Target, an IrrE N-terminal-like domain-containing protein from Bifidobacterium: MDAFRQLGYIRLPVEPSELLEAHGIQTLAYQSAYDSLSLDGLMALCKSPSGISFTLTANGCDLRFVACNLQESPGRVRFTKLHEAGHLLRGHLQDSELAEVEANFWAKYAIAPPVLVEELDLTTVEEIVQQFGTSAECATYILQQHSNWLRHRQDDKAVDDSILELYRRGLLLEQREEETAGLTKIAQ

Starting design, a 67-residue minibinder: GNKTIIIADEPPEDPDARELLDLLSRIDPHNITPEQQAAILRLVLEIIGKADGDDDIIIVTANGRRQ

Structure prediction before any mutation:
């Protein structure tokens, strides 16, 4: 939630590059380094085949990076970028099973907040995939997460209202962009 | 997975860590070139690949060498 507040809007499907840029997180591709790695470096990639995150300190500034394998499908790359950003934004200092579970939950929540699933009246895997740009497997989880949210929705009302406001801001920005593009096309 | 690479005042013994520190001393944090990005990723992966299983936190010297 706080991550999107700094960006100032939510547009669907979520574009991780906008969110990462708003937080000053650099995005890297595995492909940029793959051919130059020794066996040790390749072993590091095998342990994290989809992506990693890391923080370096330089000149008194913290540099934060997300690196991912761009050969994966667009929906997988979207999830991986958000999963790794979740480690950085949640302050995970060490790899652990708990940190991986939290990063997965954070990424799925960021892609498809349950209040937006409800607001848009989405009820099928196919609708979730189309609207949020996820895999079918992730969409099944998102529907389960929405069902759990329904049982506890009063506990999250303030956060959910903030998400709805950010979504409305995203809709207004899209309308302005479409109106500008429509005027340009009419003049052609 | 996440790795935290903490930069310390001690000179690193690892040649890849030394090369990373030299690179970091020369970069502009607001304008990192694609060549610098690739070098950063390569060196970070090499450092991670050499680390023990509990080395989620790797200390690298940032501000020159101290005795």
């Amino acid at each position: 939630m706080d991550a999107f507040r700094q960006l100032g809007y939510i547009r669907l499907p979520v574009e991780p590059s906008e969110l990462l840029e708003a937080h000053g997180i650099q995005t890297l591709a595995y492909q940029s380094a793959y051919d130059s790695l020794s066996l040790d470096g390749l072993m590091a990639l095998c342990k994290s085949p989809s992506g990693i995150s890391f923080t370096l300190t330089a000149n008194g500034c913290d540099l934060r990076f997300v690196a991912c394998n761009l050969q994966e499908s667009p929906g997988r790359v979207r999830f991986t970028k958000l999963h790794e950003a979740g480690h950085l934004l949640r302050g995970h200092l060490q790899d652990s099973e708990l940190a991986e579970v939290e990063a997965n939950f954070w990424a799925k929540y960021a892609i498809a907040p349950p209040v937006l699933v409800e607001e848009l009246d989405l009820t099928t895997v196919e609708e979730i995939v189309q609207q949020f740009g996820t895999s079918a497997e992730c969409a099944t989880y998102i529907l389960q997460q929405h069902s759990n949210w329904l049982r506890h929705r009063q506990d999250d009302k303030a956060v959910d209202d903030s998400i709805l406001e950010l979504y409305r801001r995203g809709l207004l920005l899209e309308q302005r962009e479409e109106e500008t593009a429509g005027l340009t096309k009419i003049a052609q | 997975g996440n790795k935290t690479i903490i930069i310390a005042d001690e000179p690193p013994e690892d040649p890849d860590a030394r090369e990373l520190l030299d690179l970091l001393s020369r970069i502009d944090p607001h304008n990192i070139t694609p060549e610098q990005q690739a070098a950063i990723l390569r060196l970070v992966l090499e450092i991670i690949g050499k680390a023990d299983g509990d080395d989620d936190i790797i200390i690298v010297t940032a501000n020159g060498r101290r005795q």

The binder's first strand pairs with the target's strand at Ser53 and Thr55. Its second helix lies across target Leu28, Leu37, Leu45, Phe54 and Phe65, while its first helix reaches target Leu56 and Ala58. Binder Asp56 and Ile57 meet the target loop carrying Gln94 and Asp95. All structures and shifts in binding here come from calculation, not experiment. Every change is made in the binder.

## Variant 1

Ile7Met + Leu24Phe + Ala38Tyr reduces predicted binding. On the first helix, Phe24 extends to target Leu63, and on the second, Tyr38 hydrogen-bonds to target Ser36. Met7 only grazes the target strand. Meanwhile binder Leu41 and Val44 lose contact with target Phe54 and Leu56, respectively, so the added bulk may disturb the central packing. The starting design remains the current lead.

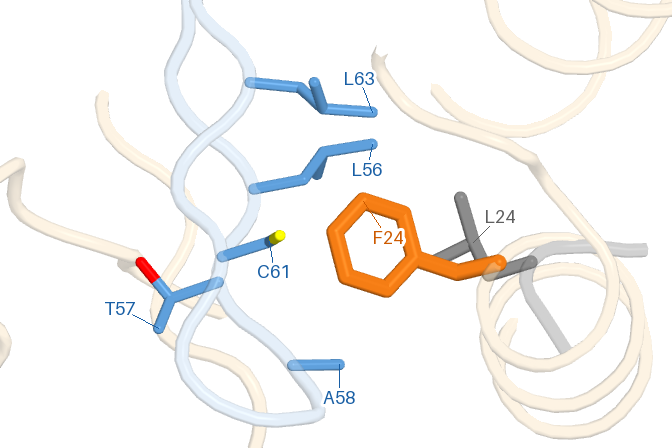
Leu24Phe near target Leu56, Ala58 and Leu63, with the old side chain gray, the new one orange and target residues blue. Throughout, dashed lines are the polar contacts of just the one model drawn; the description keeps to bonds found in a majority of the models.

## Variant 2

Thr4Leu + Ile32Thr + Leu41Met is predicted to be neutral and is not kept. Strand position 4 stays marginal, and loop residue Thr32 gains a hydrogen bond to target Gln26. In the second helix, Met41 trades target Phe54 for Ala29 and Tyr30, suggesting that this patch accepts another flexible hydrophobic side chain.

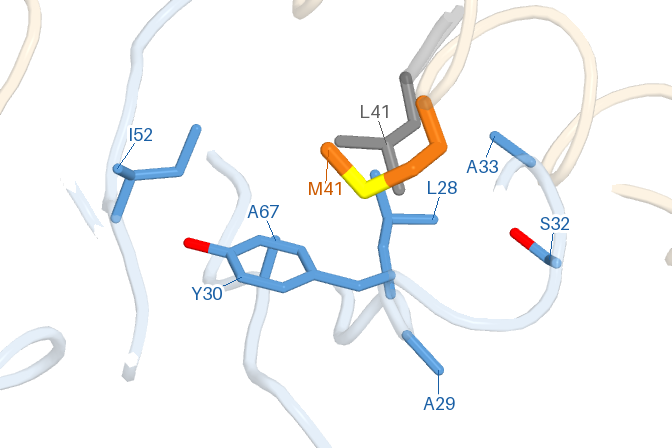
Leu41Met among target Leu28, Ala29, Tyr30, Ala33 and Ala67.

## Variant 3

With Leu24Val + Val44Phe + Ile48Trp, predicted binding is essentially unchanged. The new rings on the second helix both reach target Ile52, and Trp48 also meets target Lys47. However, binder positions 24 and 44 both let go of target Leu56. Gains and losses may cancel, and the current lead stands.

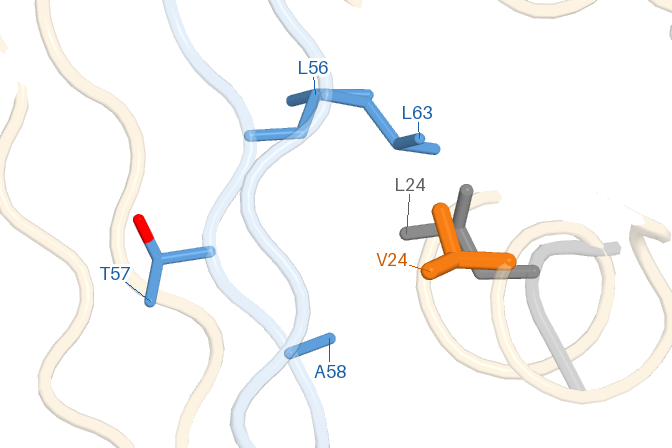
Leu24Val beside target Leu56, Ala58 and Leu63.

## Variant 4

Ile7Phe + Leu45Phe + Arg65Leu improves predicted binding. Unlike Ile7, Phe7 rests on target Ala58, and both it and binder Ile5 form new backbone hydrogen bonds with target Thr57, lengthening the strand pairing. Phe45 keeps target Leu37 and Leu45 and adds Tyr30, Ala44 and Ile52, apparently filling a hydrophobic pocket more fully. Binder position 65 has no stable contact before or after. The phenylalanines are the likely contributors, though neither is tested alone. All three changes enter the current lead.

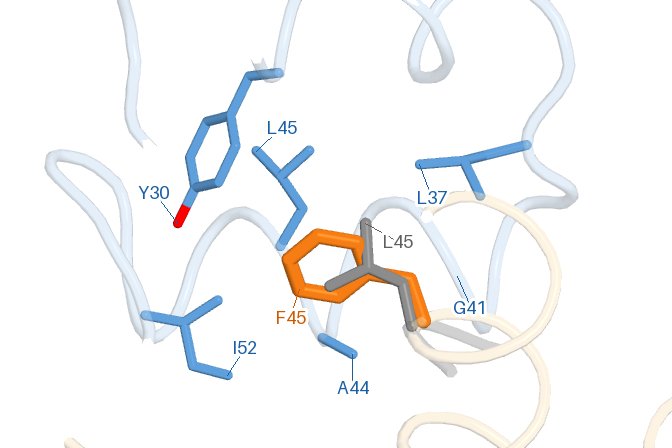
Leu45Phe among target Tyr30, Leu37, Ala44, Leu45 and Ile52.

## Variant 5

Asn2Leu + Gln37Leu + Ala38Gln is predicted to be tolerated, with no gain to carry forward. Leu2 exchanges hydrogen bonds to target Ser53 and His92 for packing against those residues, Leu93 and Gln94, perhaps an even trade. Binder Leu37 adds target Gln26 and Phe65, while Gln38 stays on target Ser32.

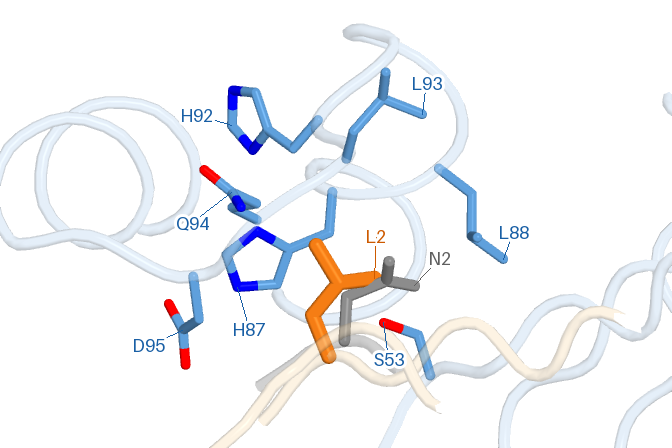
Asn2Leu near target Ser53, His87, His92, Leu93 and Gln94.

## Variant 6

Phe7Ile + Phe45Leu + Val60Leu is a much poorer predicted binder than the current lead. Ile7 loses target Thr57 and Ala58, and binder Leu45 retains only target Leu37 and Leu45. Position 60, on the second strand, stays off the interface, so removal of the rings is the likelier cause.

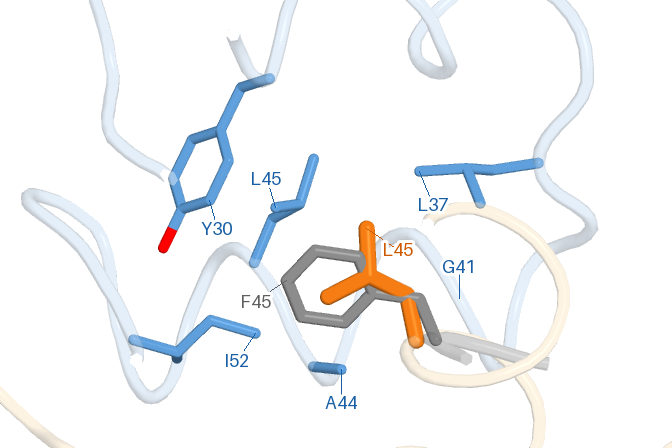
Phe45Leu among target Tyr30, Leu37, Ala44, Leu45 and Ile52.

## Variant 7

Gly1Ser + Asp52Glu + Ile59Glu is favored by the calculation. Ser1 brings a hydroxyl to the amino terminus and gains a hydrogen bond to target Ser48. Its backbone still bonds to target Ser53 and Glu84, but no longer to Glu100. Neither new glutamate makes a lasting target contact, although indirect effects remain possible. This variant becomes the current lead.

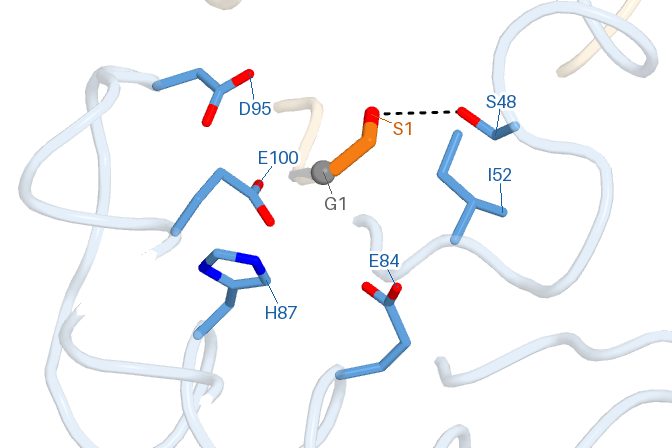
Gly1Ser near target Ser48, Glu84 and Glu100.

## Variant 8

Ile5Val + Lys50Gln + Ile57Leu sharply reduces predicted binding. Val5 preserves the strand pairing and the contact with target Leu56. Gln50 gives up a faint contact with target Asp40, and Leu57 eases away from target Gln94. These small differences do not explain so large a drop.

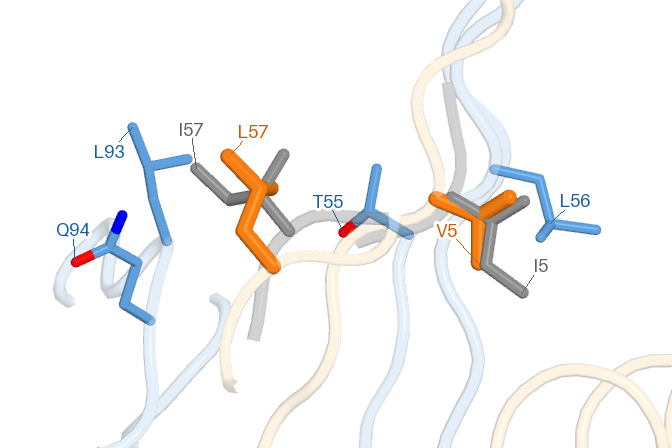
Ile5Val and Ile57Leu with target Thr55, Leu56, Leu93 and Gln94.

## Variant 9

Asn2Ser + Phe7Ile + Asp56Val is predicted to be highly deleterious. The shorter Ser2 lacks asparagine's hydrogen bonds to target Ser53 and His92, and Val56 leaves target Asp95. Binder positions 5 and 7 both unpair from target Thr57, suggesting a frayed strand end. A new salt bridge from binder Lys3 to target Asp95 does not compensate.

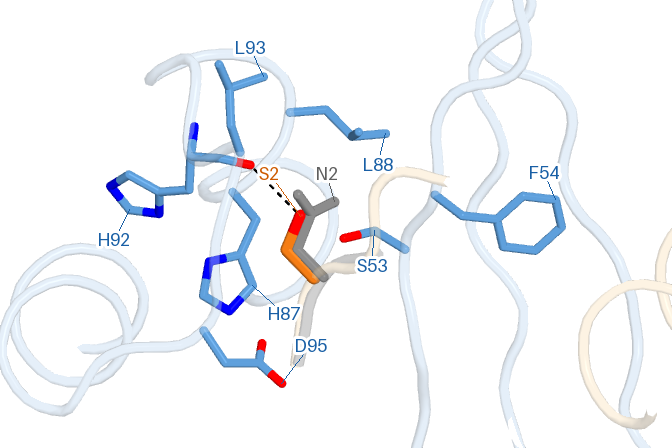
Asn2Ser near target Ser53, His87, His92 and Asp95.

## Variant 10

Phe7Ile + Phe45Leu + Asp56Thr is strongly disfavored by the calculation. Ile7 merely brushes target Thr57, and binder Leu45 falls short of target Tyr30, Gly41, Ala44 and Ile52. Thr56 also loses the hydrogen bond to target Asp95. The result echoes variant 6, again pointing to the rings without separating their roles.

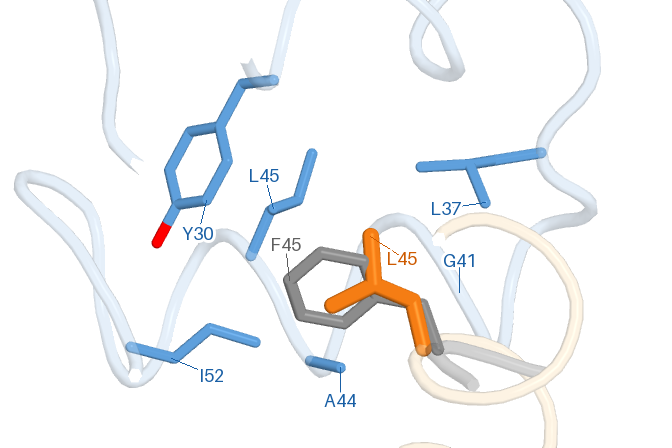
Phe45Leu with target Tyr30, Gly41, Ala44 and Ile52.

## Variant 11

For Ser1Gly + Ile6Thr + Phe45Leu, predicted binding is greatly reduced. Gly1 drops the hydrogen bond to target Ser48, Thr6 loosens against target Thr57, and binder Leu45 again covers only part of its pocket. Binder Phe7 is still present, so it is evidently not enough to offset these changes.

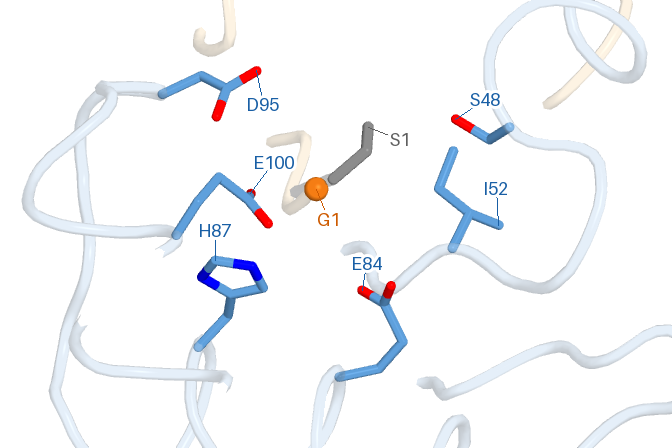
Ser1Gly near target Ser48, Ile52 and Glu84.

## Variant 12

Arg42Lys + Phe45Tyr + Gly49Asn, all in the second helix, is predicted to be very damaging. Lys42 keeps target Ser36 and Leu37, and Asn49 settles against target Asp40. Tyr45, however, holds only target Ala44 and Leu45, and binder Glu46 loses packing with target Leu37 and Ser38. The added hydroxyl may fit poorly in a largely nonpolar pocket.

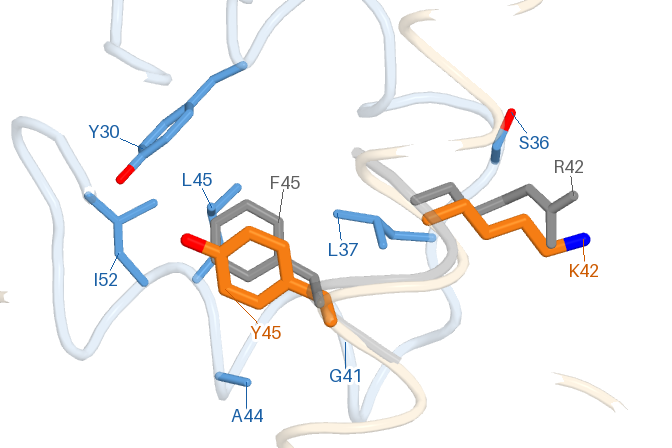
Phe45Tyr and Arg42Lys with target Tyr30, Ser36, Leu37, Ala44 and Leu45.

## Variant 13

Lys3Asn + Phe7Leu + Asp56Arg gives a far poorer predicted binder. Asn3 loses its backbone pairing with target Thr55, and Leu7 its pairing with target Thr57, despite still touching Ala58. Arg56 makes no stable contact, although its charge complements target Asp95. Weaker strand pairing is a plausible cause, since asparagine is a poor strand former.

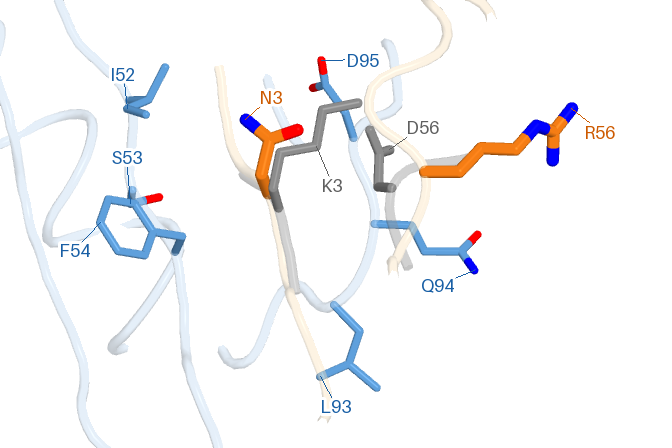
Lys3Asn and Asp56Arg near target Ser53, Phe54, Gln94 and Asp95.

## Variant 14

Ile32Arg + Ala38Val + Glu46Met is predicted to be deleterious. Arg32 hydrogen-bonds to target Gln26 and Thr27, but nearby binder Pro29 loses target Gln26 and Leu63. Val38 stays on target Ser32. Met46 cannot reproduce the carboxylate's hydrogen bonds to target Ser38, which may help secure the second helix.

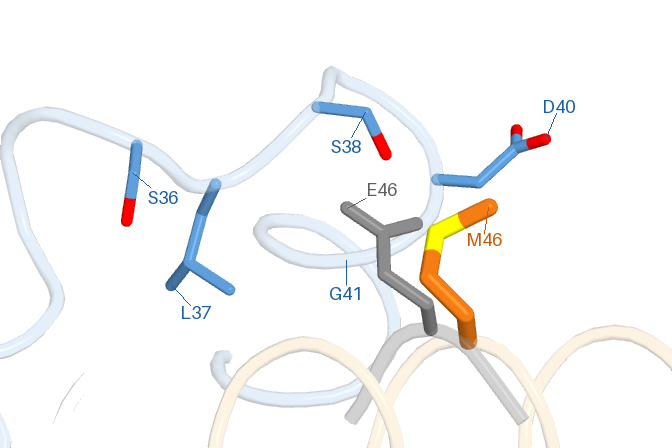
Glu46Met beside target Leu37 and Ser38.

## Variant 15

Leu20Tyr + Ile32Leu + Arg42Trp greatly reduces predicted binding. Binder positions 32 and 42 keep their partners, but Tyr20 and Leu24 of the first helix both come off target Leu56. Binder Leu41 also loses target Phe54, and Ser1 its bond to target Ser48. One or both large rings may shift how the helices sit.

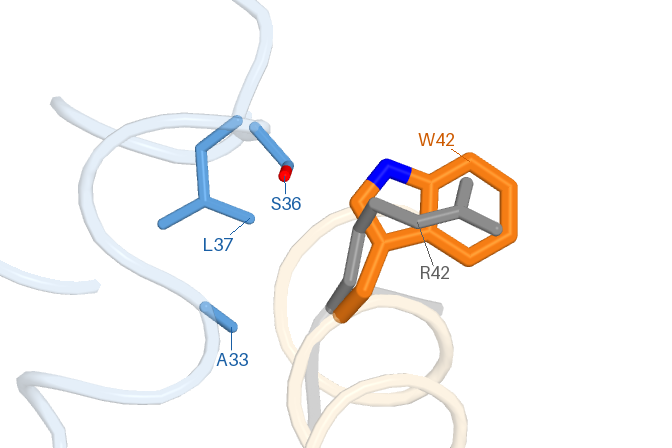
Arg42Trp beside target Ala33, Ser36 and Leu37.

## Variant 16

Pro29Ala + Ile40Pro + Asp56Met is heavily disfavored by the calculation. Ala29 loses target Leu63, while Pro40 abandons target Phe54 and Phe65. Lacking a backbone NH, proline may also distort the second helix. Met56 spreads along the target loop from His92 to Asp95, without rescuing the variant.

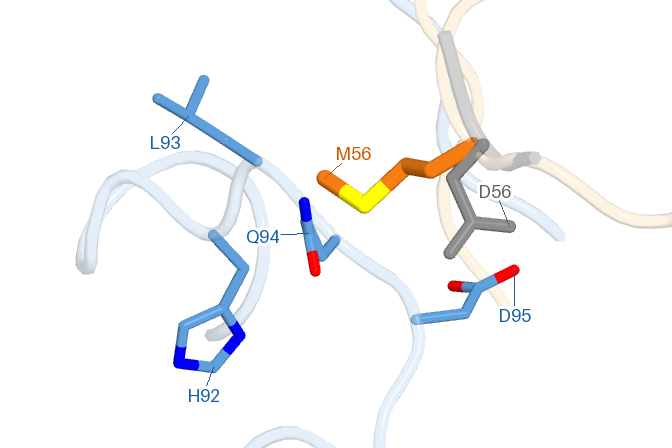
Asp56Met along target His92, Leu93, Gln94 and Asp95.

## Variant 17

Ile6Thr + Leu24Asn + Ile48Thr is predicted to be severely damaging. Thr48 still meets target Ala44, but Thr6 and Asn24 only skim target Thr57 and Leu56, respectively, and binder Val44 also loses target Leu56. These polar replacements probably thin the hydrophobic cover over the target strand.

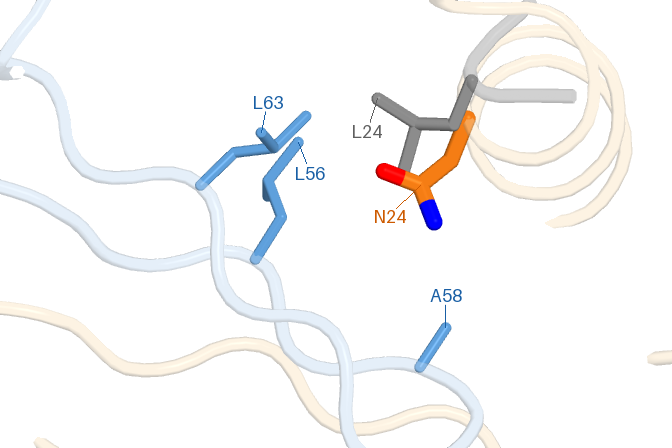
Leu24Asn near target Leu56, Ala58 and Leu63.

## The resulting design

The best design overall is variant 7: SNKTIIFADEPPEDPDARELLDLLSRIDPHNITPEQQAAILRLVFEIIGKAEGDDDIIEVTANGLRQ

It carries Gly1Ser + Ile7Phe + Leu45Phe + Asp52Glu + Ile59Glu + Arg65Leu and is a far better predicted binder than the start, with a confidently modelled interface.

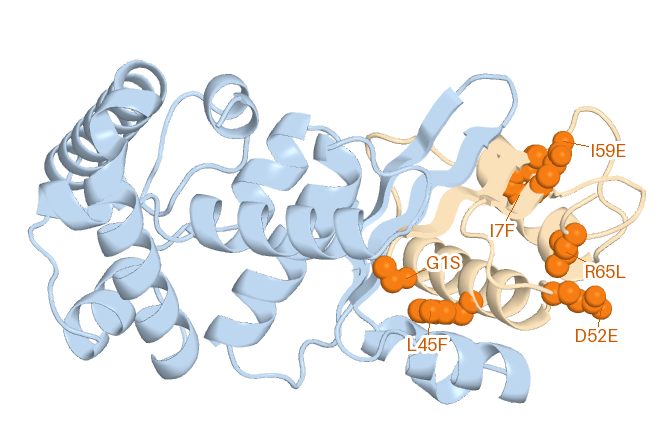
The final complex, with the target pale blue, the binder pale orange and side chains that differ from the start as orange spheres.

## What the target wants

Because changes always come in groups, preferences at single positions are inferences. The predictions favor a first strand paired along target Ser53 to Thr57, with a hydrogen-bonding serine at binder position 1 and phenylalanine at 7. On the second helix they favor Phe45 in the pocket lined by target Tyr30, Leu37 and Ile52, hydrophobic residues at binder 40, 41 and 44 around target Phe54, and Glu46 bonding to target Ser38. Aliphatic side chains suit binder positions 20 and 24, near target Leu56. Binder Asp56 is worth keeping despite the like charge of target Asp95, since every variant replacing it fares much worse.

The predictions disfavor variants with aliphatic residues at binder position 7, leucine or tyrosine at 45, proline within the second helix, aromatic bulk at 20 or 24, or polar residues at 6 or 24. Extra contacts seem to offer little when they cost strand pairing or central hydrophobic packing.